Engineer: The target is a non-specific lipid-transfer protein from Phaseoleae: MKRVSTFIVLLLTAAAMKPANGFSCVEAKLSLLACLPFLTSSQESPSSACCNAVSNVRASAPTKPELREACQCLTAAVGEFPNLDKDRAIQLPELCNVDVGFPLTKDIDCNTISL

The starting design is a 75-residue minibinder: SEEEEQEEAEAAIEELIIMLEMMVKILKEAGKKRALRKAKKFLKEVKRILKEGKASPKVVAELEAKFEAISAAAQ

This is the structural model for those sequences.
Amino acid sequence: MKRVSTFIVLLLTAAAMKPANGFSCVEAKLSLLACLPFLTSSQESPSSACCNAVSNVRASAPTKPELREACQCLTAAVGEFPNLDKDRAIQLPELCNVDVGFPLTKDIDCNTISL
Amino acid sequence: SEEEEQEEAEAAIEELIIMLEMMVKILKEAGKKRALRKAKKFLKEVKRILKEGKASPKVVAELEAKFEAISAAAQ
Repeated sequence: MKRVSTFIVLLLTAAAMKPANGFSCVEAKLSLLACLPFLTSSQESPSSACCNAVSNVRASAPTKPELREACQCLTAAVGEFPNLDKDRAIQLPELCNVDVGFPLTKDIDCNTISL
Repeated sequence: SEEEEQEEAEAAIEELIIMLEMMVKILKEAGKKRALRKAKKFLKEVKRILKEGKASPKVVAELEAKFEAISAAAQ
């Protein structure tokens, strides 16, 4: 039986095919905590940890329904923290070179993402 | 300067405290009891370090690494 290499390939493909979908609001909020120094104006630009988190959150919501869920989650989270700079929050994906796929505004309506 | 470096380290620790207080709130709402306990213990440690005047660039780096480890373990 010569199947050891097959097991290694299966493990590698499983890791490479790890699902990028399946948005979790808890995980998104936890990872985006790295962005708080920028969002509260304590730093002039987002850190590399912050931009990695933005990229990962975007990747976790690859479909329109997941993206709408992410929008609802993060909009509610911003409302929990009135000291956040909303202009910085809007600019954050562009500053991190992450395409969210819809226009960001201060008064975003997450229902518009259905398109 | 050493004084400027100390002030920057203290500001970084103050930011970390704000981030940890938010992490505690998120973990409590999510019902993640083990991660919540770790985050609360760490928050107390960070506050003590700031109060005792032990802020430094090395300490900041160590605390930031522990923050990331707790966050990753909670996910």

Where do they meet?

Analyst: At a mostly helical target surface, where Val26, Leu30, Leu33, Leu36, Pro37 and Phe81 form a hydrophobic patch bordered by Glu27, Lys29 and Glu80. The binder covers it with helix 1, part of helix 3 and its C-terminal residue. All structures and binding effects here are model predictions, which experiments might contradict.

Engineer: Take binder serine 71 to asparagine. This helix 3 serine only grazes target Leu30. What affinity change is expected?

Analyst: A large predicted increase. Asn71 packs against target Leu30 and hydrogen-bonds to its backbone, probably because the amide reaches farther than the hydroxyl. This mutant becomes the working design.

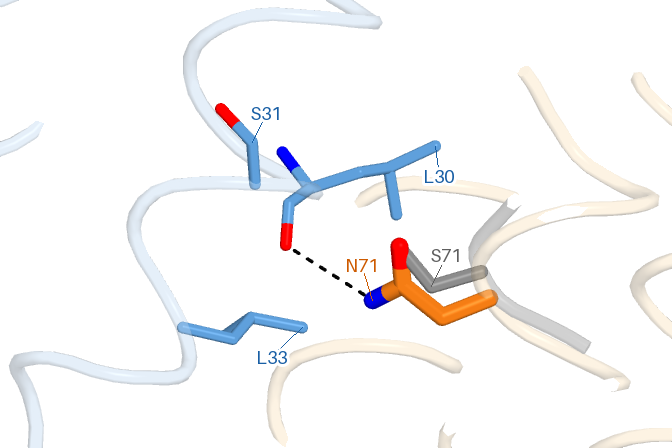
Serine 71 to asparagine near target Leu30, Ser31 and Leu33, with the old side chain gray, the new orange and target residues blue. These views use one predicted model apiece and draw its polar contacts as dashes; only those that persist from model to model count as bonds in the text.

Engineer: Is methionine 19 to lysine with glutamine 75 to arginine better, worse or the same? The methionine, in helix 1, contacts target Leu36 and Pro37; the terminal glutamine, target Glu27 and Leu30.

Analyst: Better, by prediction, so both join the working design. Lys19 keeps those contacts, while Arg75 adds target Ser31 and may complement the charge of target Glu27. Neither can take sole credit.

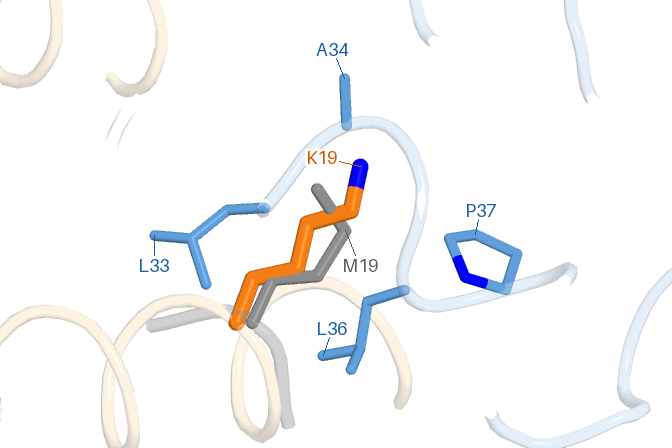
Methionine 19 to lysine near target Leu36 and Pro37.

Engineer: In helix 1, Lys25 rests on target Phe81, and Glu29 sits near the like-charged target Glu80. Is lysine 25 to methionine with glutamate 29 to tryptophan a predicted improvement?

Analyst: No, a step backward. Met25 still meets target Phe81, and Trp29 lies against target Glu80. The repulsion goes, but this charged rim may suit polar side chains better.

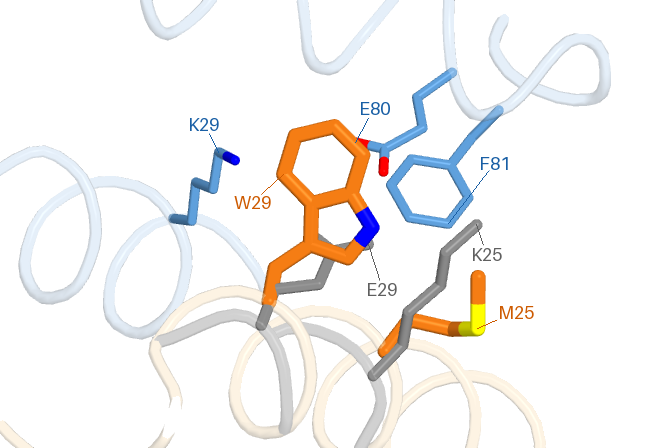
Lysine 25 to methionine and glutamate 29 to tryptophan, with target Lys29, Glu80 and Phe81.

Engineer: What is expected from leucine 27 to methionine with glutamate 29 to aspartate? The leucine, in helix 1, touches target Leu30.

Analyst: No predicted change to speak of, so the working design stays. Met27 has no lasting contact, and Asp29 remains near target Glu80. Binder Met22 gains target Leu84 while binder Lys19 loses target Pro37, so the shifts may cancel.

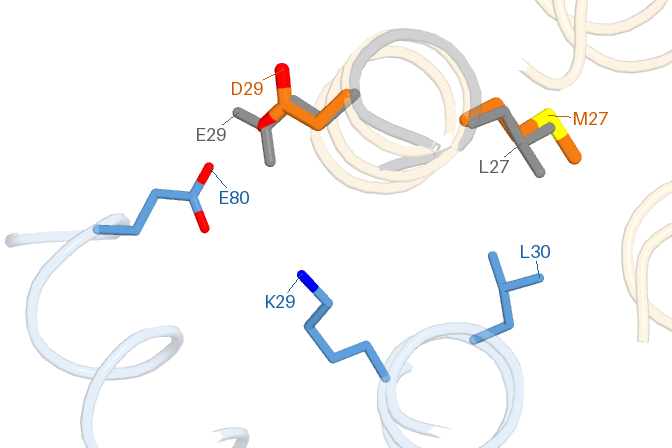
Leucine 27 to methionine and glutamate 29 to aspartate, with target Lys29, Leu30 and Glu80.

Engineer: Ala30 in helix 1 touches target Val26, and Phe67 in helix 3 touches target Leu33. How does alanine 30 to arginine with phenylalanine 67 to tyrosine compare?

Analyst: Much worse in the model. Arg30 keeps its partner, but Tyr67 only skims target Leu33, and binder Lys19 loses target Pro37. Added bulk or polarity may disturb the fit.

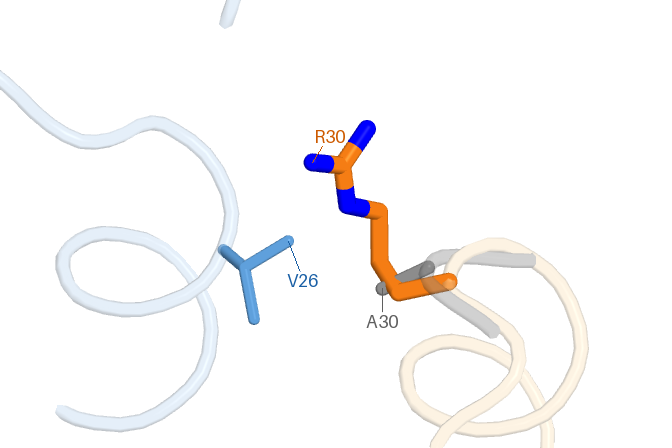
Alanine 30 to arginine beside target Val26.

Engineer: Binder Met22, in helix 1, contacts target Leu33, Leu36 and Phe81. Is methionine 22 to isoleucine predicted to help?

Analyst: No, it comes out roughly equal and isn't kept. Ile22 reaches all three, suggesting that either hydrophobic shape fits.

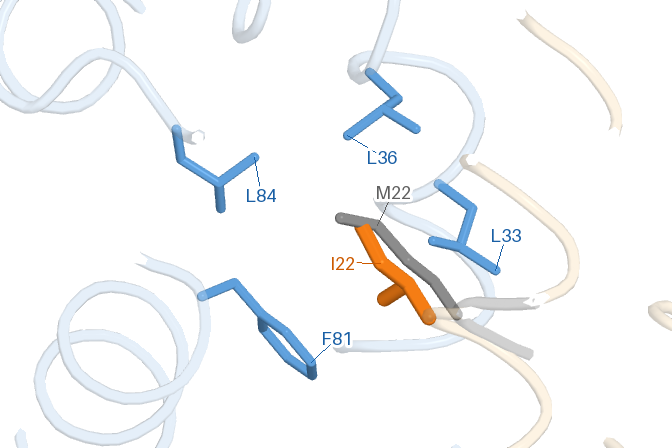
Methionine 22 to isoleucine among target Leu33, Leu36, Phe81 and Leu84.

Engineer: What change is expected for isoleucine 26 to histidine with asparagine 71 to tryptophan? The isoleucine, in helix 1, lies against target Lys29, Leu30 and Leu33; the asparagine makes the backbone hydrogen bond.

Analyst: A large predicted decrease. The mutant has no reliable placement, so its contacts are unknown. A polar ring on the hydrophobic patch and the loss of the amide could each hurt.

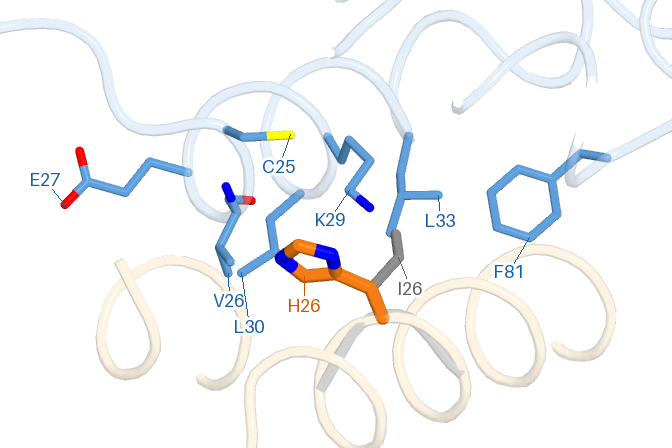
Isoleucine 26 to histidine, overlaid on the earlier design's pose, near target Lys29, Leu30 and Leu33.

Engineer: Binder Lys19 contacts target Leu36 and Pro37, while Ala74 in helix 3 brushes target Leu30. Is lysine 19 to methionine with alanine 74 to isoleucine better, worse or the same?

Analyst: Far worse, as modelled. Met19 keeps both partners and Ile74 settles against target Leu30, so the contacts don't explain it.

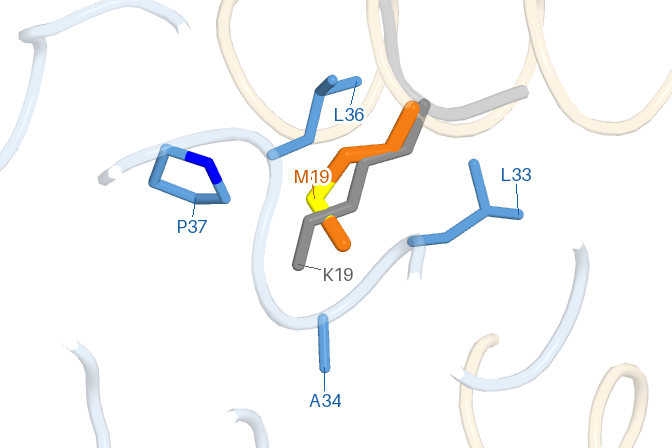
Lysine 19 to methionine near target Leu36 and Pro37.

Engineer: Is isoleucine 26 to glutamine alone a predicted improvement? The isoleucine spans target Lys29, Leu30 and Leu33.

Analyst: No, a setback. Gln26 keeps the other two but loses target Leu30. Isoleucine's branched, nonpolar shape probably fits here better than an amide.

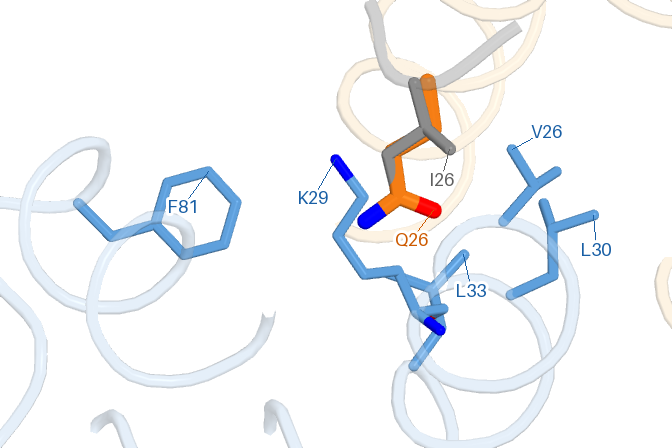
Glutamine replacing isoleucine 26, near target Lys29, Leu30 and Leu33.

Engineer: What is expected from alanine 30 to tryptophan with phenylalanine 67 to methionine? The originals touch target Val26 and Leu33, respectively.

Analyst: A predicted decrease. Trp30 adds target Cys25, but Met67 hardly reaches target Leu33. Both replacements of Phe67 loosen that contact, which may matter, though each comes with a bulkier residue 30.

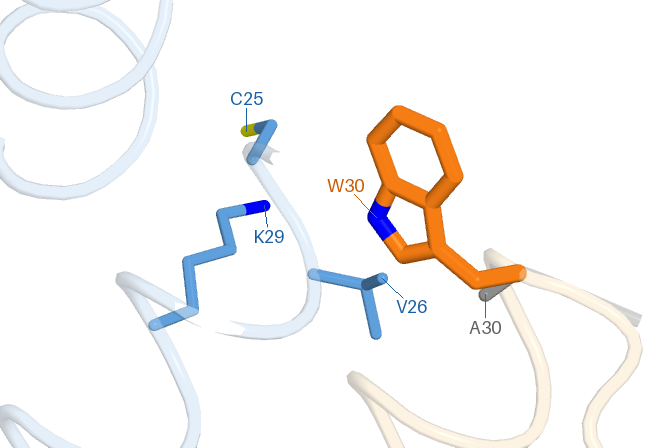
Alanine 30 to tryptophan near target Cys25, Val26 and Lys29.

Engineer: How does leucine 27 to tyrosine compare with the working design, where the leucine rests on target Leu30?

Analyst: It is predicted to be much worse. Tyr27 still touches target Leu30, but binder Arg75 no longer does. Since methionine seems tolerated, the rigid ring may crowd this spot.

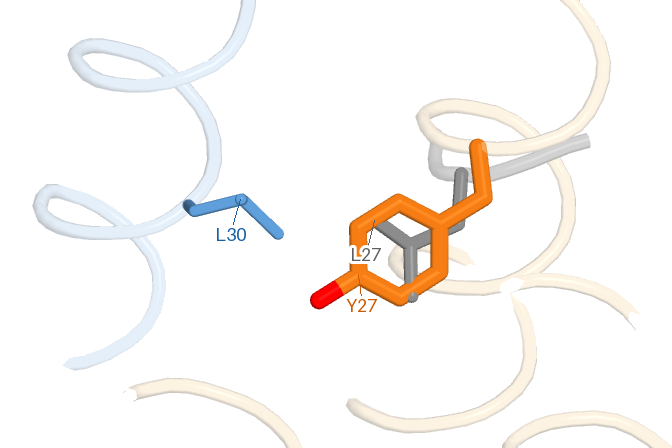
Leucine 27 to tyrosine beside target Leu30.

Engineer: Is lysine 19 to valine with lysine 25 to tryptophan a predicted improvement? The first lysine contacts target Leu36 and Pro37; the second, target Phe81.

Analyst: No, a large step backward. Val19 trades target Pro37 for Leu33, and Trp25 trades target Phe81 for Glu80. The lysines' reach or charge may matter.

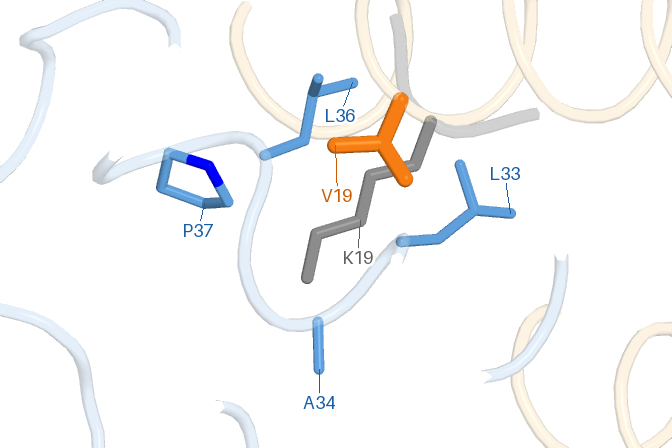
Lysine 19 to valine near target Leu33, Leu36 and Pro37.

Engineer: Binder Ile26 covers target Lys29, Leu30 and Leu33, and binder Arg75 meets target Glu27, Leu30 and Ser31. What is expected from isoleucine 26 to leucine with arginine 75 to glutamate?

Analyst: A steep predicted drop, with no dependable binding arrangement. Glu75 could repel target Glu27, or leucine's different branching could fit poorly.

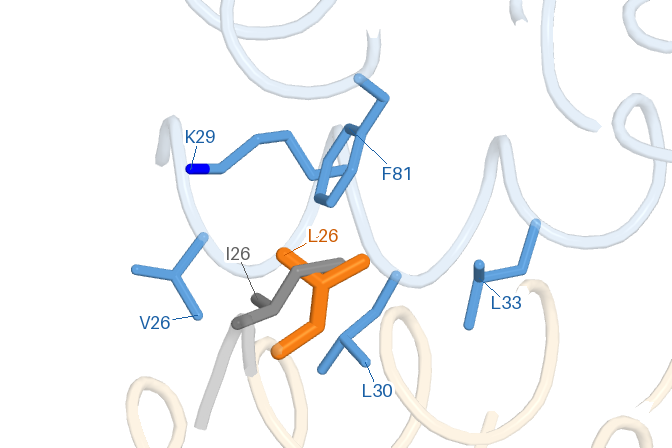
Isoleucine 26 to leucine near target Lys29, Leu30 and Leu33.

Engineer: In helix 1, Glu15 touches target Pro37, and Ile18 just grazes target Leu36. Is glutamate 15 to methionine with isoleucine 18 to leucine better, worse or the same?

Analyst: Better, by prediction, and this becomes the working design. Met15 contacts target Leu36 and Pro37, and Leu18 also packs against target Leu36. Together they probably bury more of the patch.

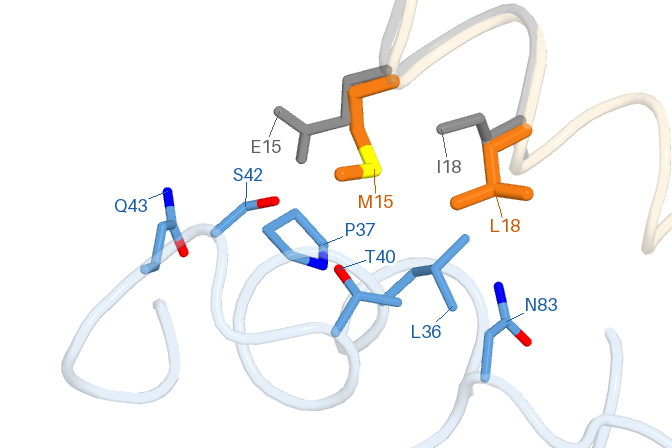
Glutamate 15 to methionine and isoleucine 18 to leucine, near target Leu36, Pro37 and Thr40.

Engineer: Binder Met22 now touches target Leu33, Leu36, Phe81 and Leu84, while Leu63 in helix 3 has no consistent partner. Is methionine 22 to isoleucine with leucine 63 to glutamine predicted to help?

Analyst: No, it is roughly equal and isn't adopted. Ile22 loses only target Leu84, apparently a minor contact, and Gln63 stays out of the interface.

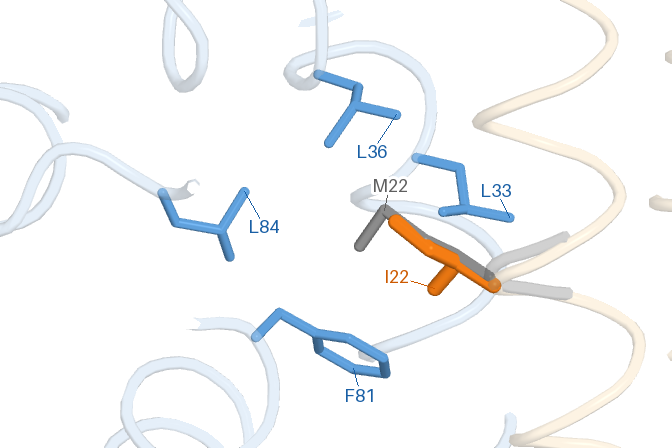
Methionine 22 to isoleucine among target Leu33, Leu36, Phe81 and Leu84.

Engineer: Binder Leu18 rests on target Leu36. Binder Glu29 now forms a salt bridge with target Lys29, still near target Glu80. What is expected from leucine 18 to methionine with glutamate 29 to aspartate?

Analyst: Little predicted change, so neither is kept. Met18 holds the same contact. The shorter Asp29 stays near target Glu80 but loses the bridge, which seems to contribute little.

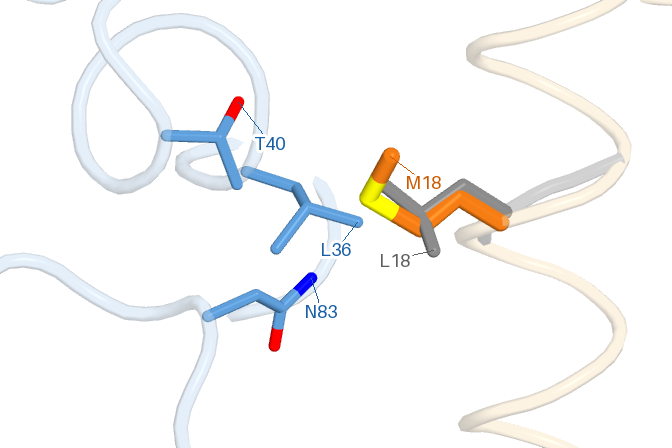
Leucine 18 to methionine near target Leu36, Thr40 and Asn83.

Engineer: How does methionine 15 to leucine with lysine 19 to phenylalanine compare? Both originals contact target Leu36 and Pro37.

Analyst: Far worse in the model. Leu15 merely brushes target Thr40 and Ser42, while Phe19 keeps both partners and adds target Thr40. Binder Leu18 swaps target Leu36 for Asn83, and binder Ile26 picks up target Leu33 as binder Met22 loses it. Binder Arg75 also leaves target Glu27, so the whole binder may have shifted.

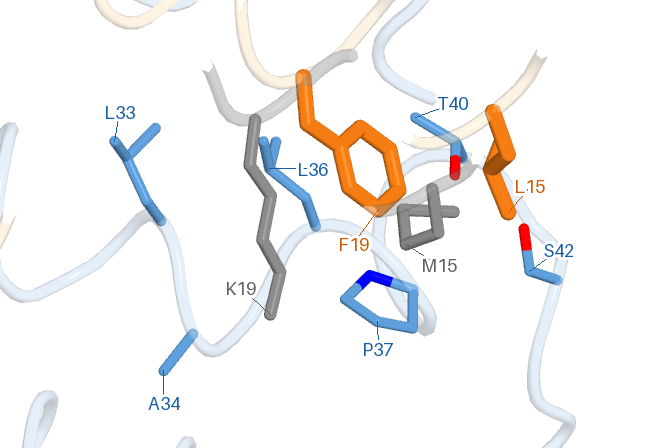
Methionine 15 to leucine and lysine 19 to phenylalanine, near target Leu36, Pro37, Thr40 and Ser42.

Engineer: Is leucine 18 to isoleucine with arginine 75 to glutamine a predicted improvement? The leucine touches target Leu36; the arginine, target Glu27, Leu30 and Ser31.

Analyst: No, about level, so the working design stands. Ile18 keeps its contact, and Gln75 loses only target Ser31. These reversions hint that binder Met15 and Lys19 matter more in their respective pairs, though neither is tested alone.

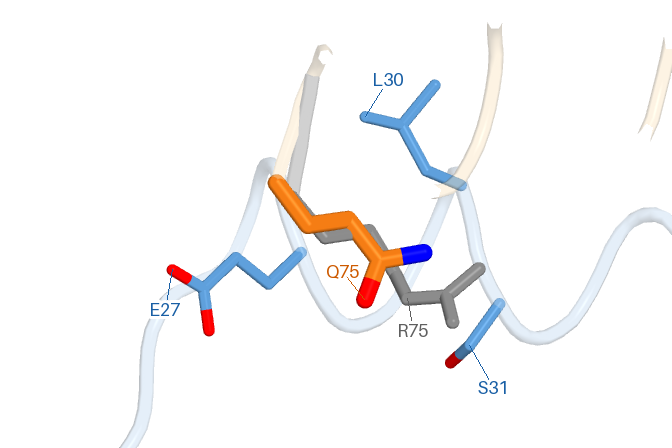
Arginine 75 to glutamine near target Glu27, Leu30 and Ser31.

Engineer: What is expected from glutamate 29 to glutamine? The glutamate pairs with target Lys29 and sits near target Glu80.

Analyst: No appreciable predicted change, and it isn't kept. Gln29 hydrogen-bonds to target Glu80. Losing both an attraction and a repulsion may roughly balance.

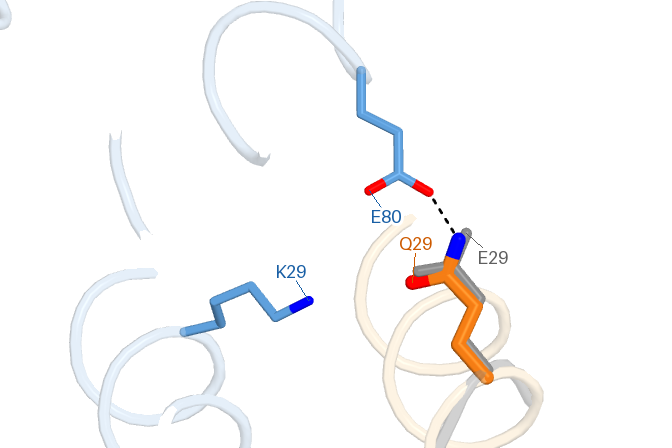
Glutamate 29 to glutamine with target Lys29 and Glu80.

Engineer: Which design is best overall?

Analyst: The one carrying Met15, Leu18, Lys19, Asn71 and Arg75. It is predicted to bind far better than the start, with a confidently modelled interface: SEEEEQEEAEAAIEMLILKLEMMVKILKEAGKKRALRKAKKFLKEVKRILKEGKASPKVVAELEAKFEAINAAAR

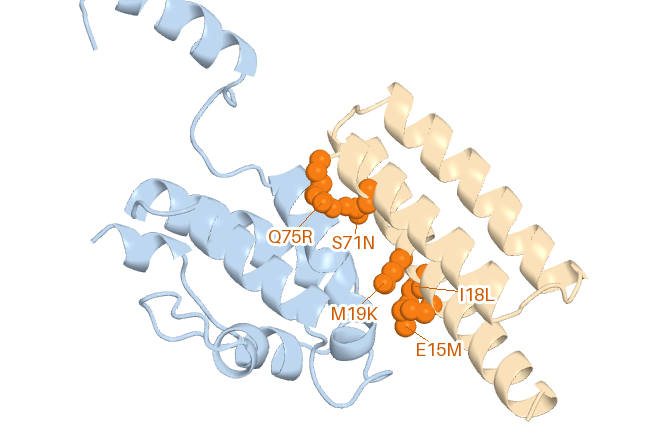
The final complex, with the target pale blue, the binder pale orange and side chains that differ from the start as orange spheres.

Engineer: What does this target want from a binder?

Analyst: The predictions favor hydrophobic cover of the patch, plus a hydrogen bond from binder Asn71 to the backbone of target Leu30, the clearest single gain. Near that leucine, they favor binder Ile26 over glutamine and binder Leu27 over tyrosine. Paired mutations suggest keeping binder Met15 and Lys19 over target Leu36 and Pro37, Lys25 on target Phe81, a small residue 30 by target Val26, and Phe67 on target Leu33.

There is more freedom elsewhere on the binder: several nonpolar side chains fit at 18, methionine or isoleucine at 22, glutamate, aspartate or glutamine at 29, and arginine or glutamine at 75. The predictions argue against a polar residue at 26 and, less certainly, against an acid at 75, isoleucine at 74 or new aromatic rings along helix 1.